Mutations in a nanobody directed at an MmcQ/YjbR family protein

The surface covered by this nanobody was mostly helical, with apolar side chains lying among acidic residues, glutamines and arginines, and with neighboring loops completing the site. It belonged to a MmcQ/YjbR family DNA-binding protein from the Terrabacteria group. All structures and binding outcomes described here were computed, and none was measured in an experiment.

Target sequence: MVTVEDVREVARRLPRTTEHLIHDRVKFRVGKIVYVAFSRDEETMGFAFPREEREALVASQPTVFHLPGATDLRFAWAQAWLATLDHRQMHELVTDAWRMVVPKRVSAAHVAALPDP

Starting nanobody: QLQLQESGPGLVKPSETLSLTCTVSGGGSNLLFGVWGWIRQPPGKGLEWIGHIFAGVSTKYNPSLENRVTISVDTSKNQFSLKLSSVTAADTAVYYCARLRLLGREIHHRGQGTLVTVSS

Predicted complex (target, then binder):
């Protein structure tokens, strides 16, 4: 089970990340681009994710992942139930969502500092 | 800690199918999450990405090999496999299975590698 605070601990370490509370929803941005957002009840986490891969993600673990609502299907975005998401999955998803919204040089420098090849 | 181990024949005859299995164990070994791939290093050359499978269902292959490559997952054994058909001497290489990062084909973790020689 993952909490908003667990995600915040990961996100605050990612360069150029800022946290915002917008209409009672916690969001993490790089500049103006949101890469992680929570529902008001904090039961779901939305995250930037490639459109072409999100159906495979959902199909692999449909109790963990789901597609966004119809109006958001055009965006590179997917959603997870926090209650069923594990911490290792969360860390990877949040980091990779951030990688989608920063310049490649920023993300490559950060990834190169990670432990264990 | 995540562990990957390649297994399979070290000698394959020309025109036959090279078949390798990667057994995955330890933390982060859920094959239905993440990117699991095969890379190889021919003698005296750099690493070459062969292909990968995402989330156990979505495959991508190196365009130069895609006609001959199949990657699949067996969740019951926690293994994923490579089949490379119609091999020639050019397919002689050290083959590695790997956990790749979600974006790009960067290696997160890899096995020790196994030499496969294609010879009569």
């Amino acid at each position: 089970m993952v909490t908003v605070e667990d995600v915040r601990e990961v996100a605050r370490r990612l360069p150029r990340t800022t946290e915002h509370l917008i209409h009672d929803r916690v969001k993490f941005r790089v500049g103006k681009i949101v890469y992680v957002a929570f529902s008001r009840d904090e039961e779901t986490m939305g995250f930037a994710f490639p459109r072409e891969e999100r159906e495979a993600l959902v199909a692999s673990q449909p109790t963990v992942f789901h597609l966004p609502g119809a109006t958001d299907l055009r965006f590179a975005w997917a959603q997870a139930w926090l209650a069923t998401l594990d911490h290792r999955q969360m860390h990877e998803l949040v980091t990779d969502a951030w990688r989608m919204v920063v310049p490649k040089r920023v993300s490559a420098a950060h990834v190169a500092a990670l432990p264990d090849p | 800690q995540l562990q990957l181990q390649e297994s399979g024949p070290g000698l394959v005859k020309p025109s036959e199918t090279l078949s390798l299995t990667c057994t995955v164990s330890g933390g982060g070994s859920n094959l239905l999450f993440g990117v699991w791939g095969w890379i190889r290093q021919p003698p005296g050359k750099g690493l070459e990405w062969i292909g990968h499978i995402f989330a156990g269902v979505s495959t991508k292959y190196n365009p130069s090999l895609e006609n001959r490559v199949t990657i699949s997952v067996d969740t019951s054994k926690n293994q994923f496999s490579l089949k490379l058909s119609s091999v020639t001497a050019a397919d002689t290489a050290v083959y590695y299975c790997a956990r790749l990062r979600l974006l790009g084909r960067e290696i997160h973790h890899r096995g020790q590698g196994t030499l496969v020689t294609v010879s009569s």

In the starting model, the nanobody's F33 in CDR1 and F54 in CDR2 both lay against target L57. From CDR3, L102 rested on target F49 and D96, and L103 on target R99 and M100. Salt bridges joined binder K60 to target E53, binder R99 to target E92, and binder E106 to target R99. Each variant was built on the best design so far, the incumbent, and compared with it. Residues below belong to the binder unless marked as the target's.

The first variant, F54->L/S58->N/L103->G, was predicted to be deleterious. The F54 ring had covered target F49, E53, A56 and L57, of which leucine reached only E53. N58 exchanged a hydrogen bond to target E53 for contact with target A56, G103 lost its hold on target R99 and M100, and the nanobody shifted. Lost apolar packing was a plausible cause, though no single mutation could be blamed.

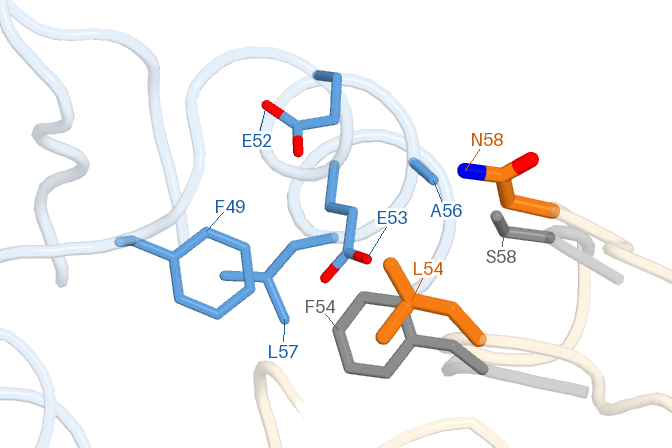
F54->L and S58->N beside target F49, E53, A56 and L57, with old side chains gray, new ones orange and target residues blue. The close-ups each come from a single predicted structure, whose polar contacts are dashed; only those that persist from model to model count as bonds in the text.

F33->K was computed to be unfavorable. Phenylalanine had nestled against target L57, F65, Q89, E92 and L93, whereas lysine lay along target Q61 and paired with target D86. K60 gained a salt bridge to target E52, but L32 lost its backbone hydrogen bond to target S60. The new charge pairs apparently could not repay these losses.

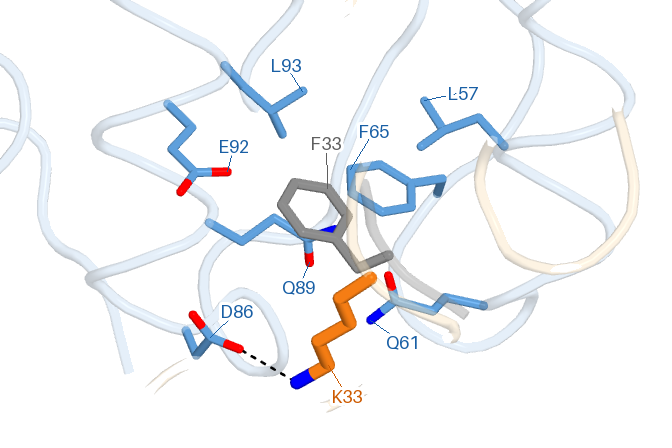
F33->K among target L57, Q61, F65, D86 and L93.

G27->A, in CDR1, was predicted to be neutral. Either residue only grazed target R88, so the added methyl group had little to engage, and glycine stayed.

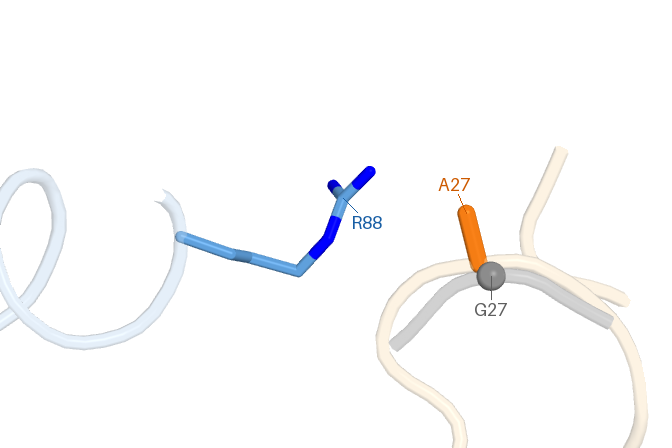
G27->A near target R88.

For F33->M, the prediction was deleterious. Methionine kept target F65 and Q89 and added target Q61, but let go of target L57, E92 and L93. Hydrophobicity alone seemed insufficient here.

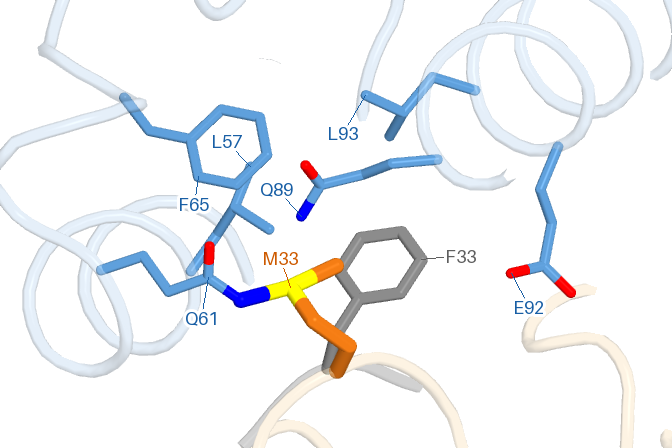
F33->M with target L57, Q61, F65, Q89 and L93.

G28->S was computed to be neutral and was not kept. Glycine had brushed target R88, and serine brushed target E92 as well, without its hydroxyl forming a hydrogen bond to either.

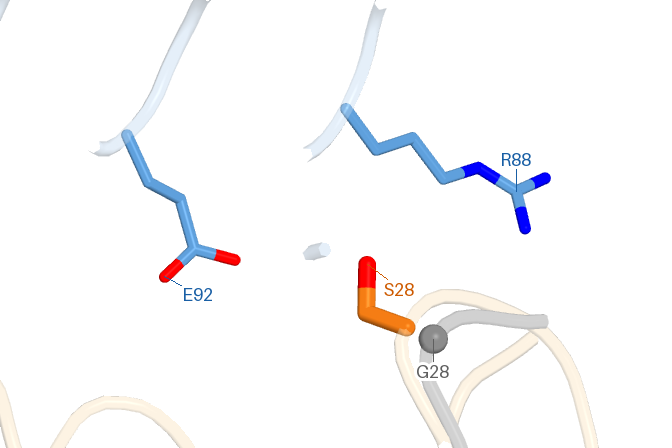
G28->S near target R88 and E92.

L103->V, in CDR3, was predicted to be beneficial and became the incumbent. Valine kept the backbone hydrogen bond to target R99 and the contact with target M100, while trading packing against target R99 for target P50 and D96. The nanobody moved, and R105 took over target E53 from S58 and K60. The shorter, beta-branched side chain may have let the loop seat more snugly.

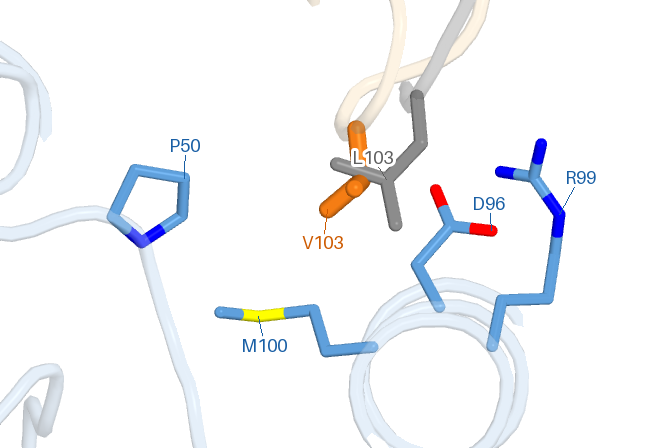
L103->V with target P50, D96, R99 and M100.

On this new background, F33->M was computed to be unfavorable again. Of the ring's partners, target L57, F65, Q89 and L93, methionine retained only Q89. The binding orientation changed, S58 and K60 reclaimed target E53 from R105, and L32 lost its hydrogen bond to target S60. A flexible side chain perhaps anchored CDR1 less well.

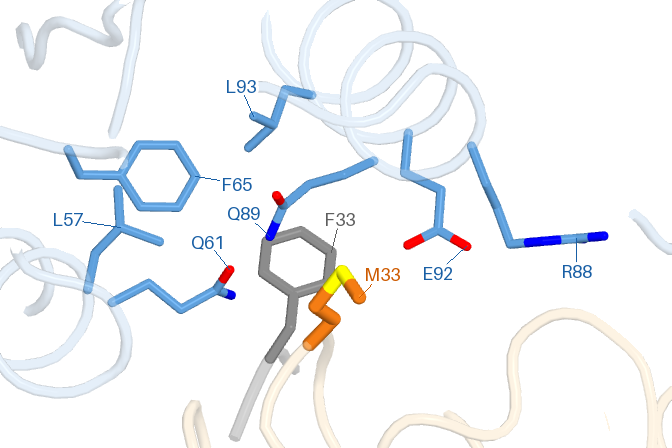
F33->M beside target L57, F65, Q89 and L93.

S58->N, in CDR2, was predicted to be neutral, leaving the incumbent unchanged. In this arrangement serine and asparagine alike merely skimmed target A56, and the amide found no partner on the target.

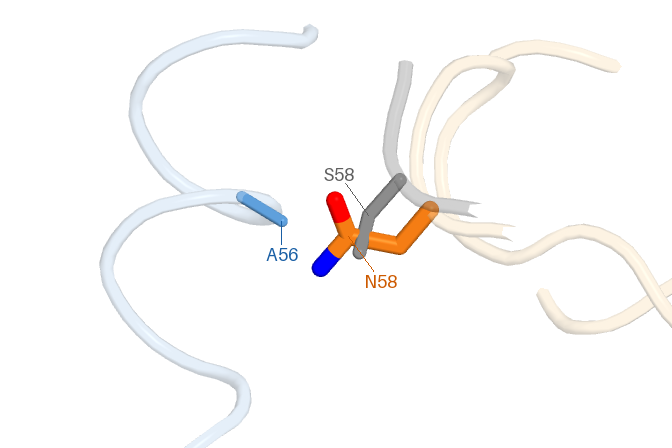
S58->N near target A56.

L102->N, in CDR3, was predicted to be strongly deleterious. Leucine had lain against target E92 and D96, with a backbone hydrogen bond to the latter. Asparagine kept that bond and added another to target D96, but lost target E92, and the nanobody slid so that S58 and K60 replaced R105 at target E53. The extra hydrogen bond probably did not cover the cost of desolvating an amide and giving up apolar bulk.

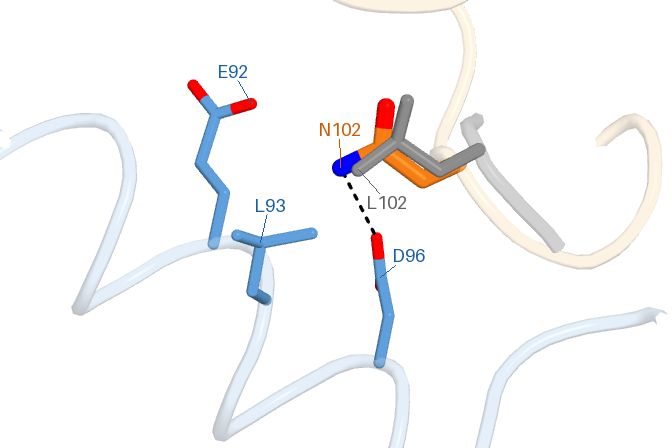
L102->N with target E92, L93 and D96.

F33->L was computed to be highly unfavorable. Leucine left target L57, F65, Q89 and L93 and rested only on target Q61. The effects spread, with L32 losing its bond to target S60, V103 leaving target D96, and L102 exchanging target E92 for target F49. This suggested that side-chain shape at position 33 also influenced how CDR3 sat.

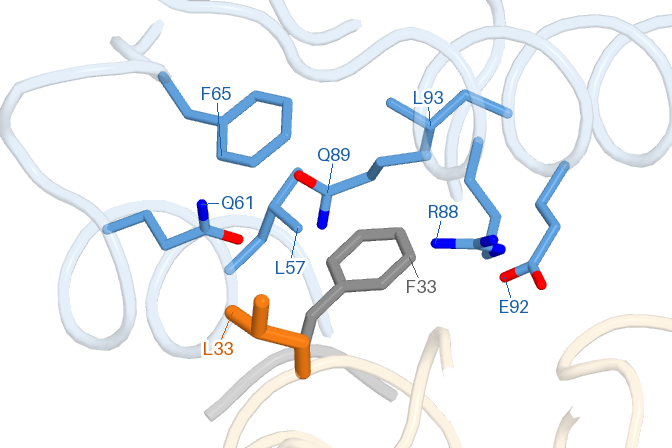
F33->L among target L57, Q61, F65, Q89 and L93.

The prediction for L102->H was strongly deleterious. Histidine hardly reached target F49 and D96, and leucine's packing and backbone hydrogen bond were gone. The nanobody shifted, breaking the V103 backbone bond to target R99 and the R105 bridge to target E53. Together with the asparagine result, this implied that position 102 needed an apolar side chain despite its acidic surroundings.

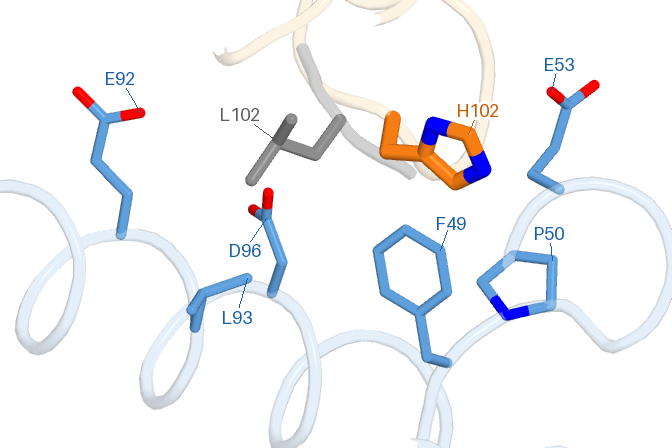
L102->H with target F49, E92, L93 and D96.

L32->N/V103->L/R105->G was computed to be unfavorable. N32 lost the backbone hydrogen bond to target S60, and G105 removed the salt bridge to target E53. L103 kept valine's contacts and also lay against target R99. The visible losses were thus at positions 32 and 105, but leucine had already fared worse than valine at 103, so any of the mutations might have contributed.

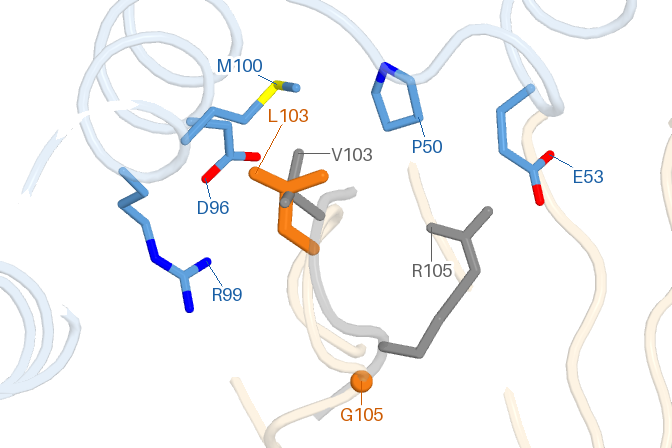
V103->L and R105->G with target P50, E53, D96, R99 and M100.

N30->M, in CDR1, was predicted to be deleterious. Asparagine had made only glancing contact with target Q61 and Q89, while methionine settled against target R88. Meanwhile L102 moved from target E92 to target F49 and lost its backbone hydrogen bond to target D96. The new peripheral contact may have come at the expense of the fit elsewhere.

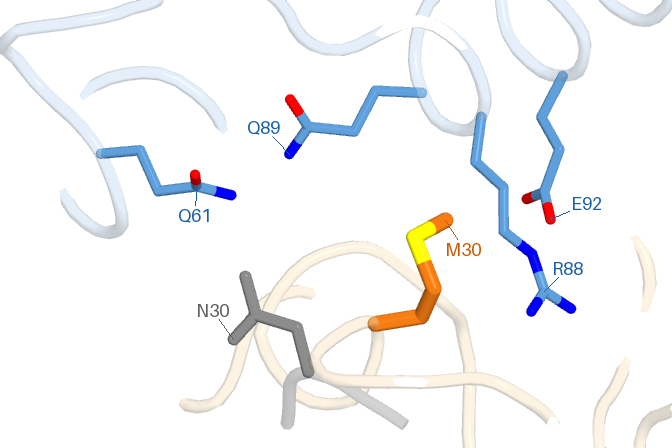
N30->M near target Q61, R88, Q89 and E92.

F33->I/V57->I/V103->I was computed to be favorable, and all three mutations were carried forward. In CDR2, I57 extended valine's contact with target A56 to target A59 and S60. I103 stayed beta-branched and added packing against target R99. I33 touched only target Q61 and Q89, leaving the ring's apolar patch. Elsewhere, S58 regained target E53 and K60 paired with target E52, while L32 and L102 lost their backbone hydrogen bonds. Fuller packing at 57 and 103 was a reasonable explanation, but neither mutation was tested alone.

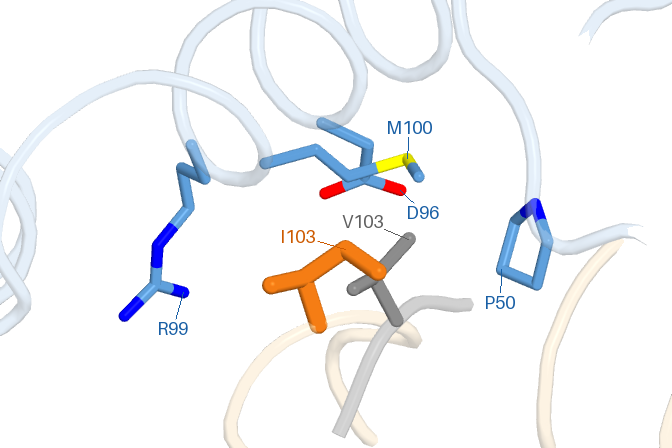
V103->I with target P50, D96, R99 and M100.

The reversion I33->F was predicted to be neutral, so isoleucine stayed. The ring recovered target L57, E92 and L93 in place of target Q61, and K60 lost its bridge to target E52. The preceding gain therefore probably came from I57, I103 or both. The contacts did not explain why isoleucine matched phenylalanine when leucine and methionine, on earlier backgrounds, had not.

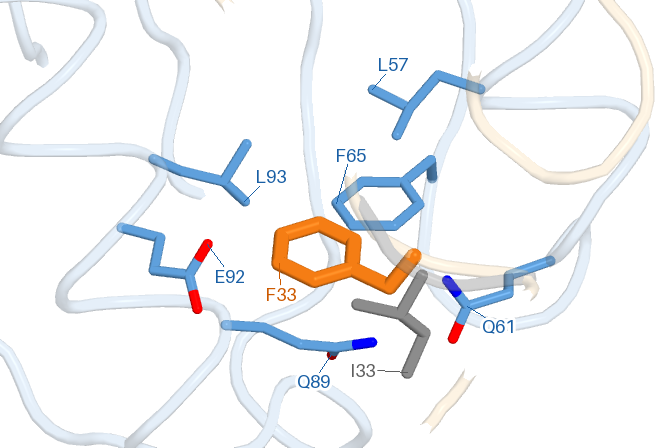
I33->F among target L57, Q61, Q89, E92 and L93.

S58->N, tried on this incumbent, was predicted to be beneficial and was kept. Serine had hydrogen-bonded to target E53. Asparagine did so too, and also bonded to the backbone of target E52 and lay against target A56. K60 lost its bridges to both glutamates, while R105 regained target E53. This mutation had been neutral earlier, so the intervening changes had presumably brought CDR2 to where the longer amide could find partners.

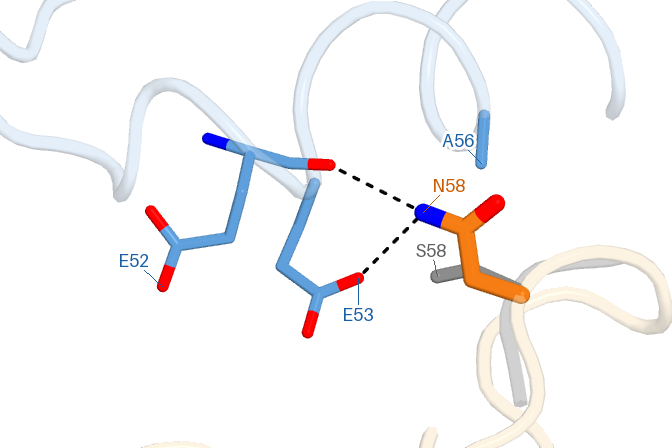
S58->N with target E52, E53 and A56.

That variant was the best overall. It differed from the start by F33->I/V57->I/S58->N/L103->I and was computed to be far more favorable, with a confidently predicted interface.

Final nanobody: QLQLQESGPGLVKPSETLSLTCTVSGGGSNLLIGVWGWIRQPPGKGLEWIGHIFAGINTKYNPSLENRVTISVDTSKNQFSLKLSSVTAADTAVYYCARLRLIGREIHHRGQGTLVTVSS

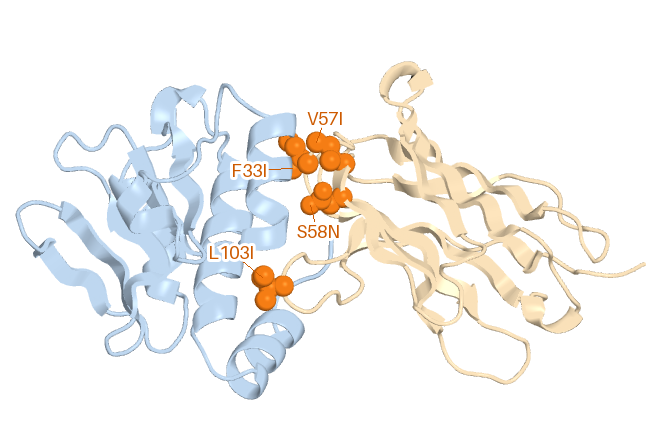
The final complex, with the target pale blue, the nanobody pale orange and side chains that differ from the start as orange spheres.

Taken together, the predictions favored apolar packing from CDR2 and CDR3, bordered by polar contacts. In CDR3 they favored leucine at 102 and a beta-branched valine or isoleucine at 103, lying over target P50, D96 and M100 with its backbone bonded to target R99. In CDR2 the best model had F54 over target F49 and L57, isoleucine at 57 along target A56 and A59, and asparagine at 58, which helped when it could reach target E52 and E53. Salt bridges from binder R99, R105 and E106 to target E92, E53 and R99, respectively, accompanied this packing, although neither they nor F54 were tested individually. Position 33 accepted phenylalanine or, on the later background, isoleucine. The predictions argued against lysine, methionine and especially leucine at 33, against methionine at 30, and strongly against asparagine or histidine at 102, while small substitutions at 27 and 28 made little difference.